# A minibinder at the tyrosine loop of a nucleotidyl transferase domain

A tyrosine in a target loop, flanked by hydrophobic and charged helix residues, marked this site on the polymerase nucleotidyl transferase domain-containing protein from Thermoproteaceae. The structures were computer models, and every effect on binding was predicted from them rather than measured.

Target sequence: MDVLKWREGLRRRAYELARLVASSVSGTVFLVGSYARGDFAEDSDIDVLVVGRFSEPPHKRLLDLRTPPGVEVIALTLEEAFKAVERCYPIARDVALGVVLRDDLGIAERLISTAARCVSRSQ

Starting 65-residue binder: NENERKLARLTATFNLYSALILDRAEDRGGTPADRAEAMRQIEGLRPVLVRRFEAHVRRVARRRQ

Predicted starting complex, target first:
């Protein structure tokens, strides 16, 4: 059965594309979504979270980012990222399960730790 | 299907950015002017995300040919 090789190829390509995005920005970058969780399909988007020093509001950030086809980028400021995980917005699960690609801001572990309380607990 | 998954993800992105824009407006004082600016920014998101969805639909259609 070649399913494992086929899935490995998809994962490798997703990692390569996400790393290209990470190399094109300054900040802290996560692979998130189904490729980070491992439950991706061939047609899954490659989801990348960029936490950076953005001066523009979100709608302008989206216009300015160049992304390869099939890659979705979410661009947050540091303040926005911590607010999202502190308030347990749905993206907190993505952060908690994310793969760190770059951590220029030195905040990846703290952001993940904060996000983890949103998903790990109801004992 | 992959169009439905993409729409769901774009809707989640819209909801995330909208919440953050509104929070920022309140942090700045929550005046009518702050809220009006927030609403303008949220409405500016819509066409960007619609275009991303349309591009996705076209990409899926090409793959099926």
């Amino acid at each position: 059965m070649d399913v494992l090789k086929w899935r490995e190829g998809l994962r490798r390509r997703a990692y390569e594309l996400a790393r290209l995005v990470a190399s094109s920005v300054s900040g802290t970058v996560f692979l998130v979504g189904s490729y980070a969780r491992g439950d991706f399909a061939e047609d899954s988007d490659i989801d990348v979270l960029v936490v950076g020093r953005f001066s523009e509001p979100p709608h302008k950030r989206l216009l300015d980012l160049r992304t390869p086809p099939g890659v979705e980028v979410i661009a947050l400021t540091l303040e926005e990222a911590f607010k999202a995980v502190e308030r347990c917005y749905p993206i907190a699960r993505d952060v908690a399960l994310g793969v760190v690609l770059r951590d220029d801001l030195g905040i990846a572990e703290r952001l993940i730790s904060t996000a983890a309380r949103c998903v790990s607990r109801s004992q | 299907n992959e169009n439905e998954r993409k729409l769901a993800r774009l809707t989640a992105t819209f909801n995330l950015y909208s919440a953050l824009i509104l929070d920022r407006a309140e942090d700045r004082g929550g005046t009518p002017a702050d809220r009006a600016e927030a609403m303008r920014q949220i409405e500016g998101l819509r066409p960007v995300l619609v275009r991303r969805f349309e591009a996705h639909v076209r990409r899926v259609a090409r793959r099926r040919q």

Binder helix 1 laid Leu16, Ala19 and Leu20 against that tyrosine, Tyr89, while its Arg5, Lys6 and Arg9 met an acidic target patch of Asp43, Asp45, Asp47 and Glu72. Helix 2 ran past target Pro57, Pro58 and His59. Each step edited the working design, meaning the best so far, and was compared with it.

## Along binder helix 1

Step 1 logged L20K. Predicted affinity for the target worsened sharply. Binder Leu20 had rested against target Glu80 and Tyr89, and the lysine variant could not be placed reliably. A charge was probably hard to accommodate where leucine had covered the aromatic ring.

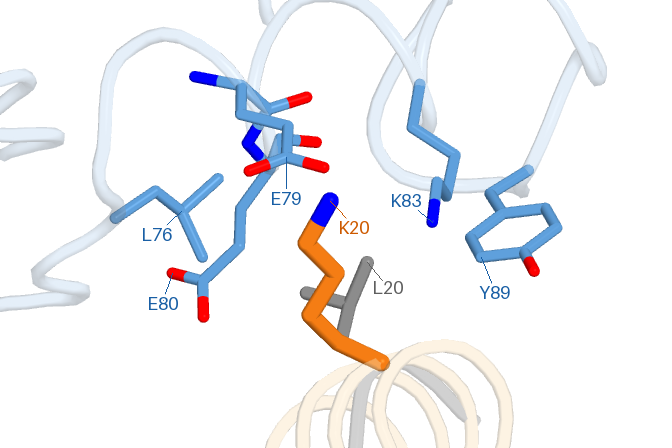
L20K laid onto the earlier pose near target Glu80, Lys83 and Tyr89, with the old side chain gray, the new one orange and target residues blue. Each close-up shows one of several predicted models, with close polar atoms joined by dashes; the discussion ignores those that don't recur across predictions.

Next to the working design, the L16F+Y17V variant of step 2 was predicted to bind worse. Binder Phe16 kept target Tyr89 and Ile91 and added Leu76 and Ala84. Val17 retained target Pro58 but lost Leu62, Leu76 and the hydrogen bond to the Ala75 backbone. Shortening the tyrosine may have outweighed the phenylalanine's wider reach.

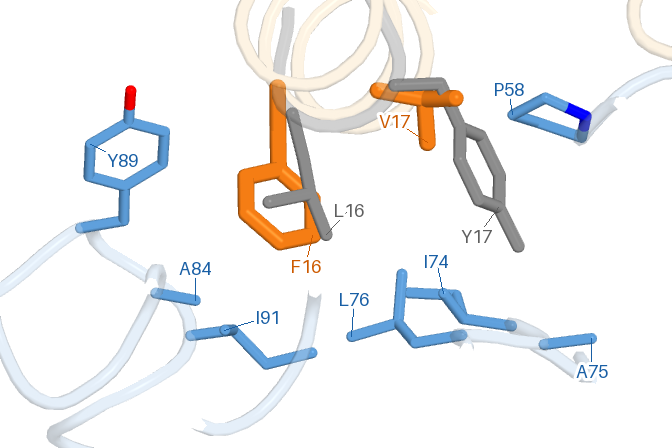
L16F+Y17V with target Pro58, Ala75, Leu76, Tyr89 and Ile91.

In step 3, modelled engagement of the target by R5Y+L20G waned steeply. Binder position 5 traded a salt bridge with target Asp43 for a hydrogen bond to Arg37. Gly20 lost target Tyr89 and only grazed Glu80, and the binder shifted. Glycine removes packing and tends to loosen helices, though either edit could have contributed.

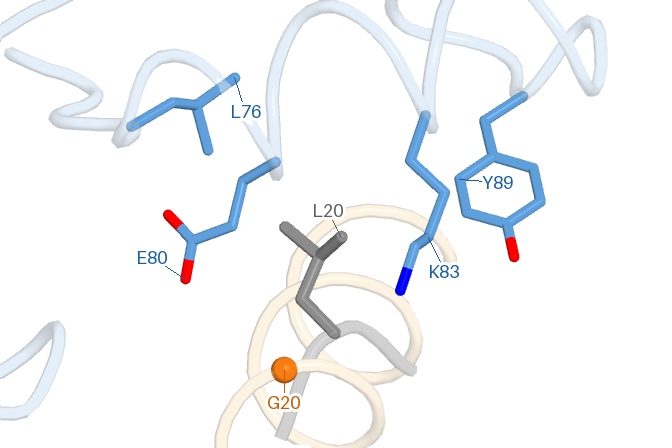
L20G with target Leu76, Glu80, Lys83 and Tyr89.

Step 4 logged E2H, and predicted affinity was about maintained. Binder His2 lay against target Asp43 as glutamate had, without the like charge. That repulsion apparently cost little, and the starting sequence remained the working design.

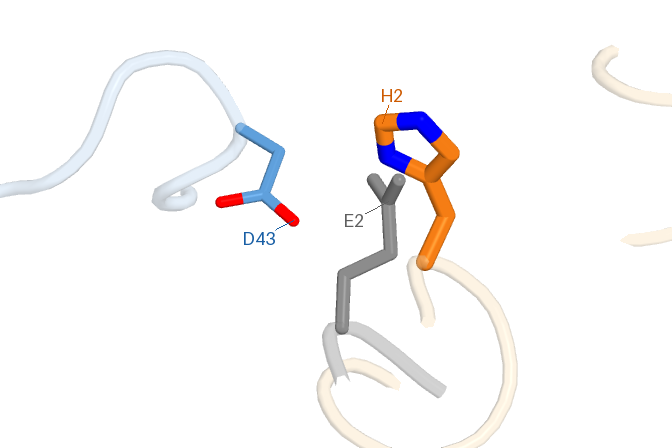
E2H beside target Asp43.

## Binder helix 2 and its helix 1 neighbors

Compared with the working design, step 5's L45A variant was predicted to bind better, and it was carried forward. On helix 2, Ala45 kept target His59 but released Pro58, which binder Leu20 now reached. Binder Tyr17 gained target His59 while losing Leu62, Leu76 and its Ala75 hydrogen bond. These mixed changes did not clearly explain the gain.

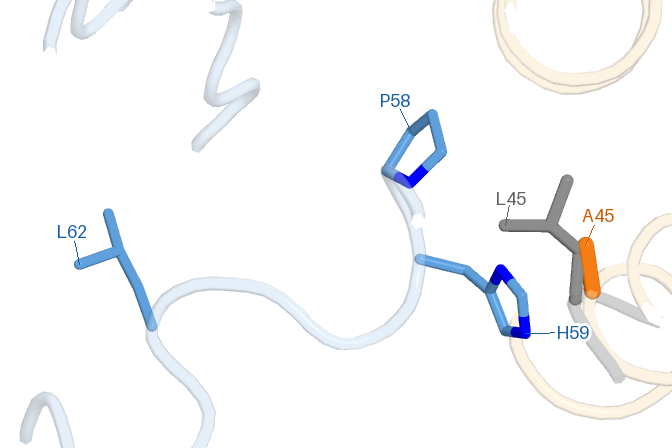
L45A with target Pro58, His59 and Leu62.

Computed engagement by L20H+R52W fell away sharply in step 6. Binder Leu20 had touched target Pro58 and Glu80, and Arg52 had paired with target Glu72. The variant had no dependable placement. Added polarity at 20 and lost charge at 52 were both plausible causes.

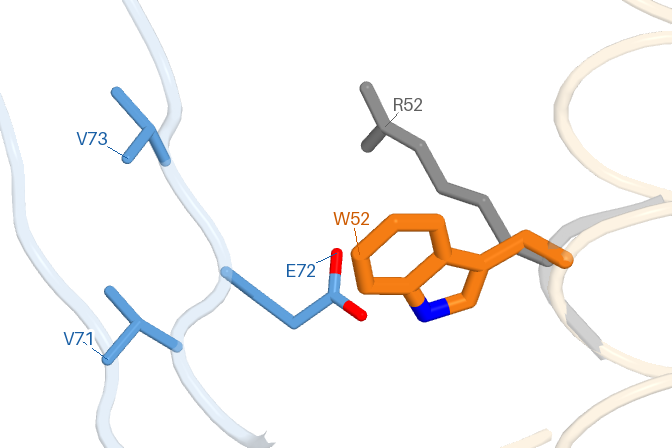
R52W laid onto the earlier pose near target Val71, Glu72 and Val73.

Step 7 logged Q41D, with predicted affinity essentially maintained. Binder Gln41 had spanned target Pro57 and His59, whereas the shorter aspartate reached only Pro57. The His59 contact seemed dispensable here, and the edit was not kept.

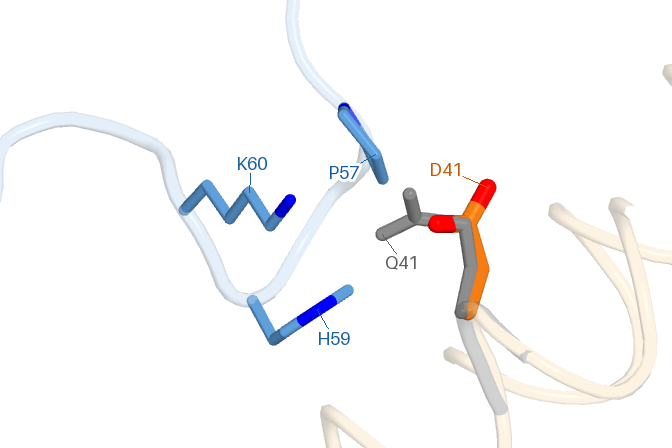
Q41D with target Pro57, His59 and Lys60.

Next to the working design, K6N+R52L in step 8 was expected to bind far worse. Binder Lys6 had formed salt bridges with target Asp45 and Glu72, and Arg52 with Glu72. Neither neutral replacement held a stable contact. Binder His56 and Arg59 picked up target Asp45, apparently too little to make up for the lost charge pairing.

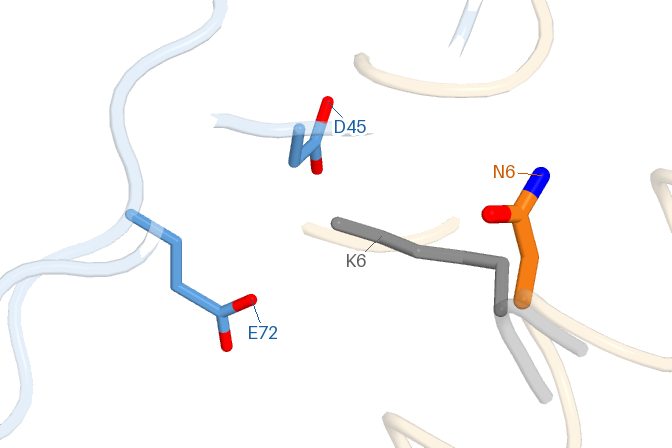
K6N with target Asp45 and Glu72.

Modelled engagement by I21L+R52K intensified in step 9, and both edits joined the working design. Binder Leu21 met target Pro58 as isoleucine had, and Lys52 preserved the salt bridge to target Glu72. The unchanged partners revealed neither why the pair helped nor which edit mattered.

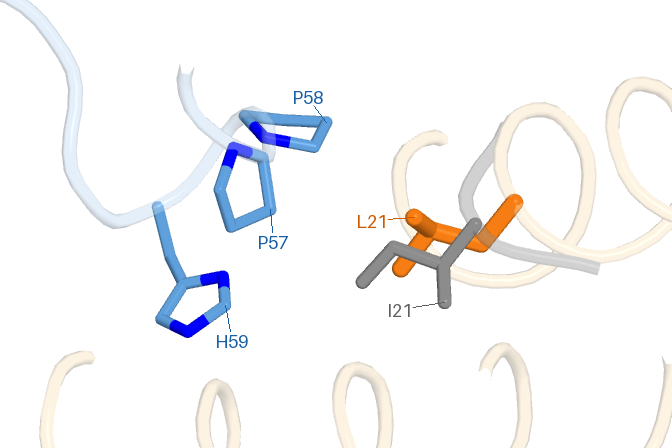
I21L with target Pro57, Pro58 and His59.

## Around target His59

Step 10 logged D27F+A45R. Predicted affinity worsened greatly. Binder Asp27 had paired with target Lys83, despite lying near Glu79, while Phe27 found no lasting partner. Arg45 stayed against target His59. Binder Tyr17 regained its Ala75 hydrogen bond, but Ala19 left target Tyr89. The lost salt bridge or the bulky new charge at 45 may have been responsible.

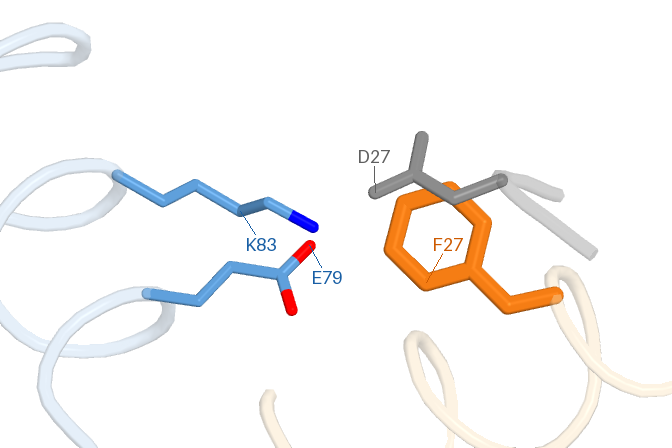
D27F with target Glu79 and Lys83.

Set beside the working design, step 11's Y17V+Q41A variant was predicted to bind far worse. Binder Val17 kept target Pro58 and His59 and added Leu62, Ala41 held His59 but lost Pro57, and the binder moved. As in step 2, a small branched residue may have substituted poorly for the tyrosine ring, though valine was never tested alone.

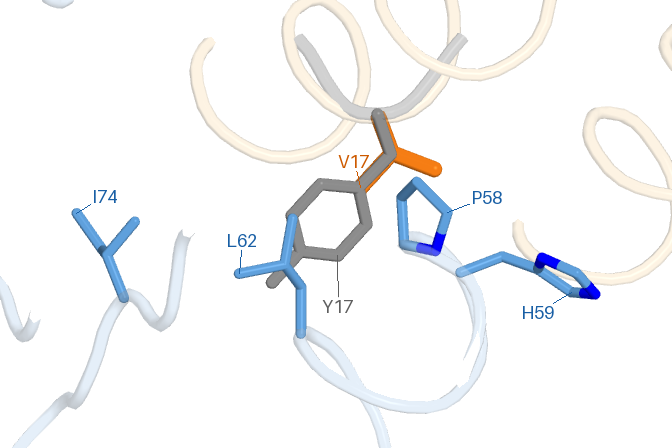
Y17V with target Pro58, His59, Leu62 and Ile74.

In step 12, computed engagement by V48M waned. Binder Val48, on helix 2, had only brushed target His59, while methionine settled against it. The added contact did not explain the decline, although confining a flexible side chain can carry a cost.

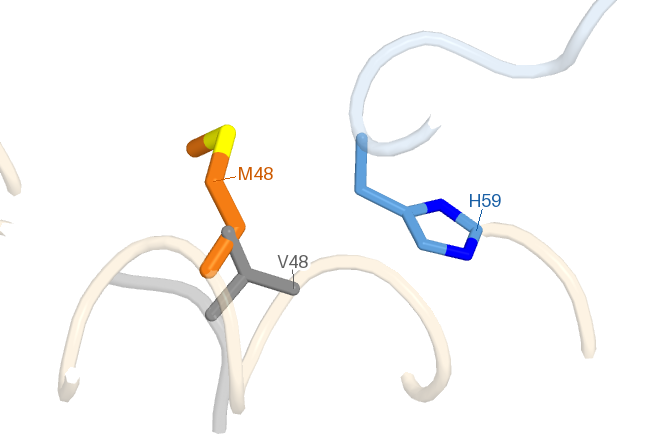
V48M beside target His59.

Step 13 logged A45L, a return to the starting residue, and predicted affinity held about level. Binder Leu45 still met target His59. Binder Tyr17 recovered target Leu76 and the Ala75 hydrogen bond, but both it and binder Gln41 left His59. These exchanges may have cancelled, and Ala45 stayed.

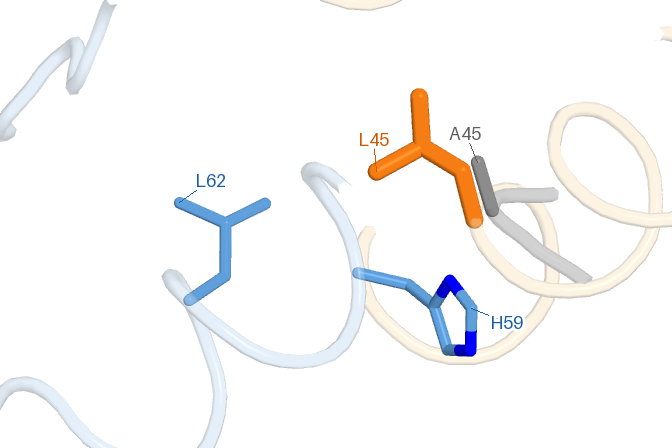
A45L with target His59 and Leu62.

Next to the working design, Q41D+A45L in step 14 was predicted to bind better, and both edits were carried forward. Binder Asp41 touched only target Pro57, and Leu45 kept His59. Binder Tyr17 exchanged target His59 for Ile74, Leu76 and the Ala75 hydrogen bond. Each edit had been neutral alone, Q41D on an earlier background, so the shorter residue at 41 may have complemented the larger one at 45.

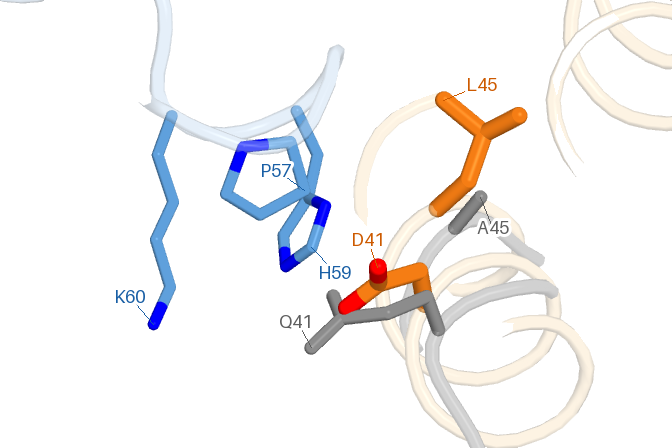
Q41D+A45L with target Pro57, His59 and Lys60.

## The middle of binder helix 1

Modelled engagement by L16W+L21Y dropped steeply in step 15. Binder Trp16 kept target Ile91 and reached Ile74, Leu76 and Pro90, but left Tyr89. Tyr21 kept target Pro58, adding Pro57 and a hydrogen bond to His59. Binder Tyr17, however, lost target Ala75 and Leu76, suggesting that the larger rings disturbed their neighbor's fit.

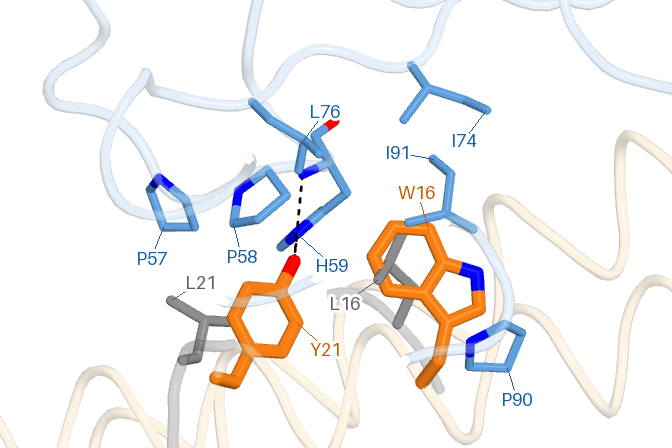
L16W+L21Y with target Pro57, Pro58, His59, Leu76 and Ile91.

Step 16 logged L20K+L21M. Expected affinity worsened greatly. Binder Leu20 had nestled among target Glu80, Lys83, Ala84 and Tyr89, with Leu21 on target Pro58, and the variant gave no trustworthy arrangement. L20K alone had done the same in step 1, so little could be inferred about methionine.

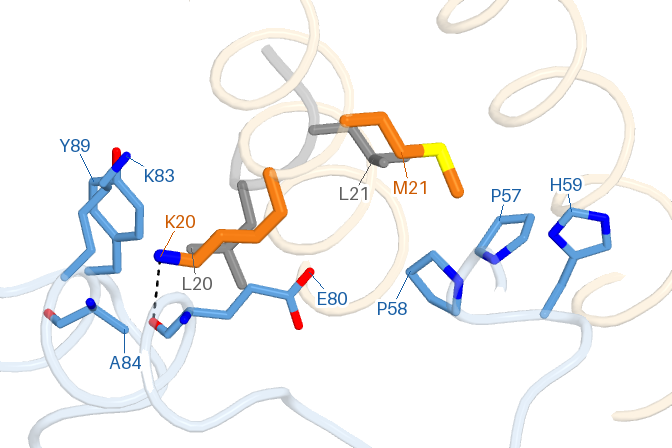
L20K+L21M with target Pro58, Glu80, Lys83, Ala84 and Tyr89.

Against the working design, step 17's E2H+L20Y variant was predicted to bind far worse. Binder His2 gained a hydrogen bond to target Asp43, and Tyr20 exchanged target Lys83 for Leu76. Nearby, binder Tyr17 lost target Leu76 and Ala19 lost Tyr89. Since E2H had earlier been neutral, an oversized ring at 20 was the likelier cause.

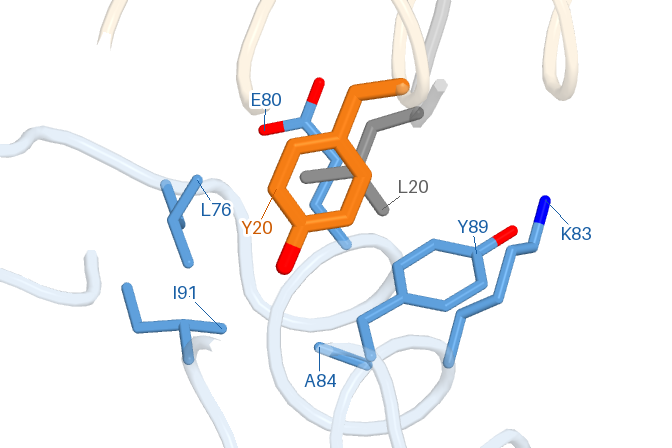
L20Y with target Leu76, Glu80, Lys83, Ala84 and Tyr89.

In step 18, computed engagement by Y17W waned sharply. Binder Trp17 kept target Pro58 and Leu76 and leaned on Arg61, Ala75 and Glu80, but lost Ile74 and the backbone hydrogen bond. The broader indole, lacking tyrosine's hydroxyl, probably fitted the target strand less well.

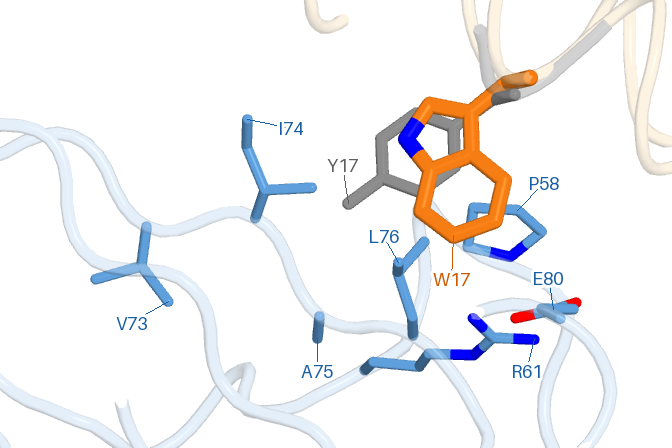
Y17W with target Pro58, Arg61, Ile74, Ala75, Leu76 and Glu80.

## The whole interface

The best design of the series came from step 14 and differed from the start by I21L+Q41D+R52K, with position 45 back at leucine. It was predicted to bind far better than the start, through a confidently modelled interface.

Final sequence: NENERKLARLTATFNLYSALLLDRAEDRGGTPADRAEAMRDIEGLRPVLVRKFEAHVRRVARRRQ

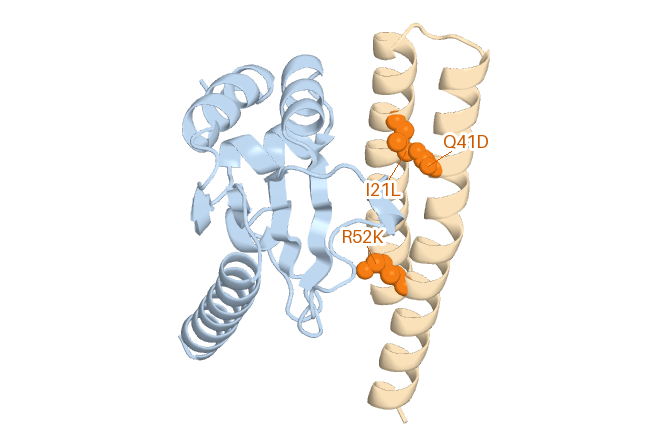
The final complex, with the target pale blue, the binder pale orange and side chains that differ from the start as orange spheres.

The predictions favored a closely fitted hydrophobic center on binder helix 1: Leu16 and Leu20 against target Tyr89, Leu21 on target Pro58, and Tyr17 reaching the target strand at Ala75. Its hydrogen bond there was not decisive alone, as steps 5 and 10 showed. Every variant replacing Leu20 or Tyr17 fared worse, as did those with aromatic residues at 16 or 21, although only L20K and Y17W were tested singly.

Around that center, the predictions favored keeping positive side chains at binder positions 5, 6, 9 and 52 for the target's acidic patch, and aspartates at 23 and 27 for target Arg87 and Lys83. These charges were removed only in paired edits, and 9 and 23 were never varied. Facing target Pro57 and His59, the preferred binder combination was Asp41 with Leu45 and a compact Val48. The changes to avoid were charge or a very different size at 20, removal of salt bridges, and extra bulk in the center, which could add contacts while predicted binding fell.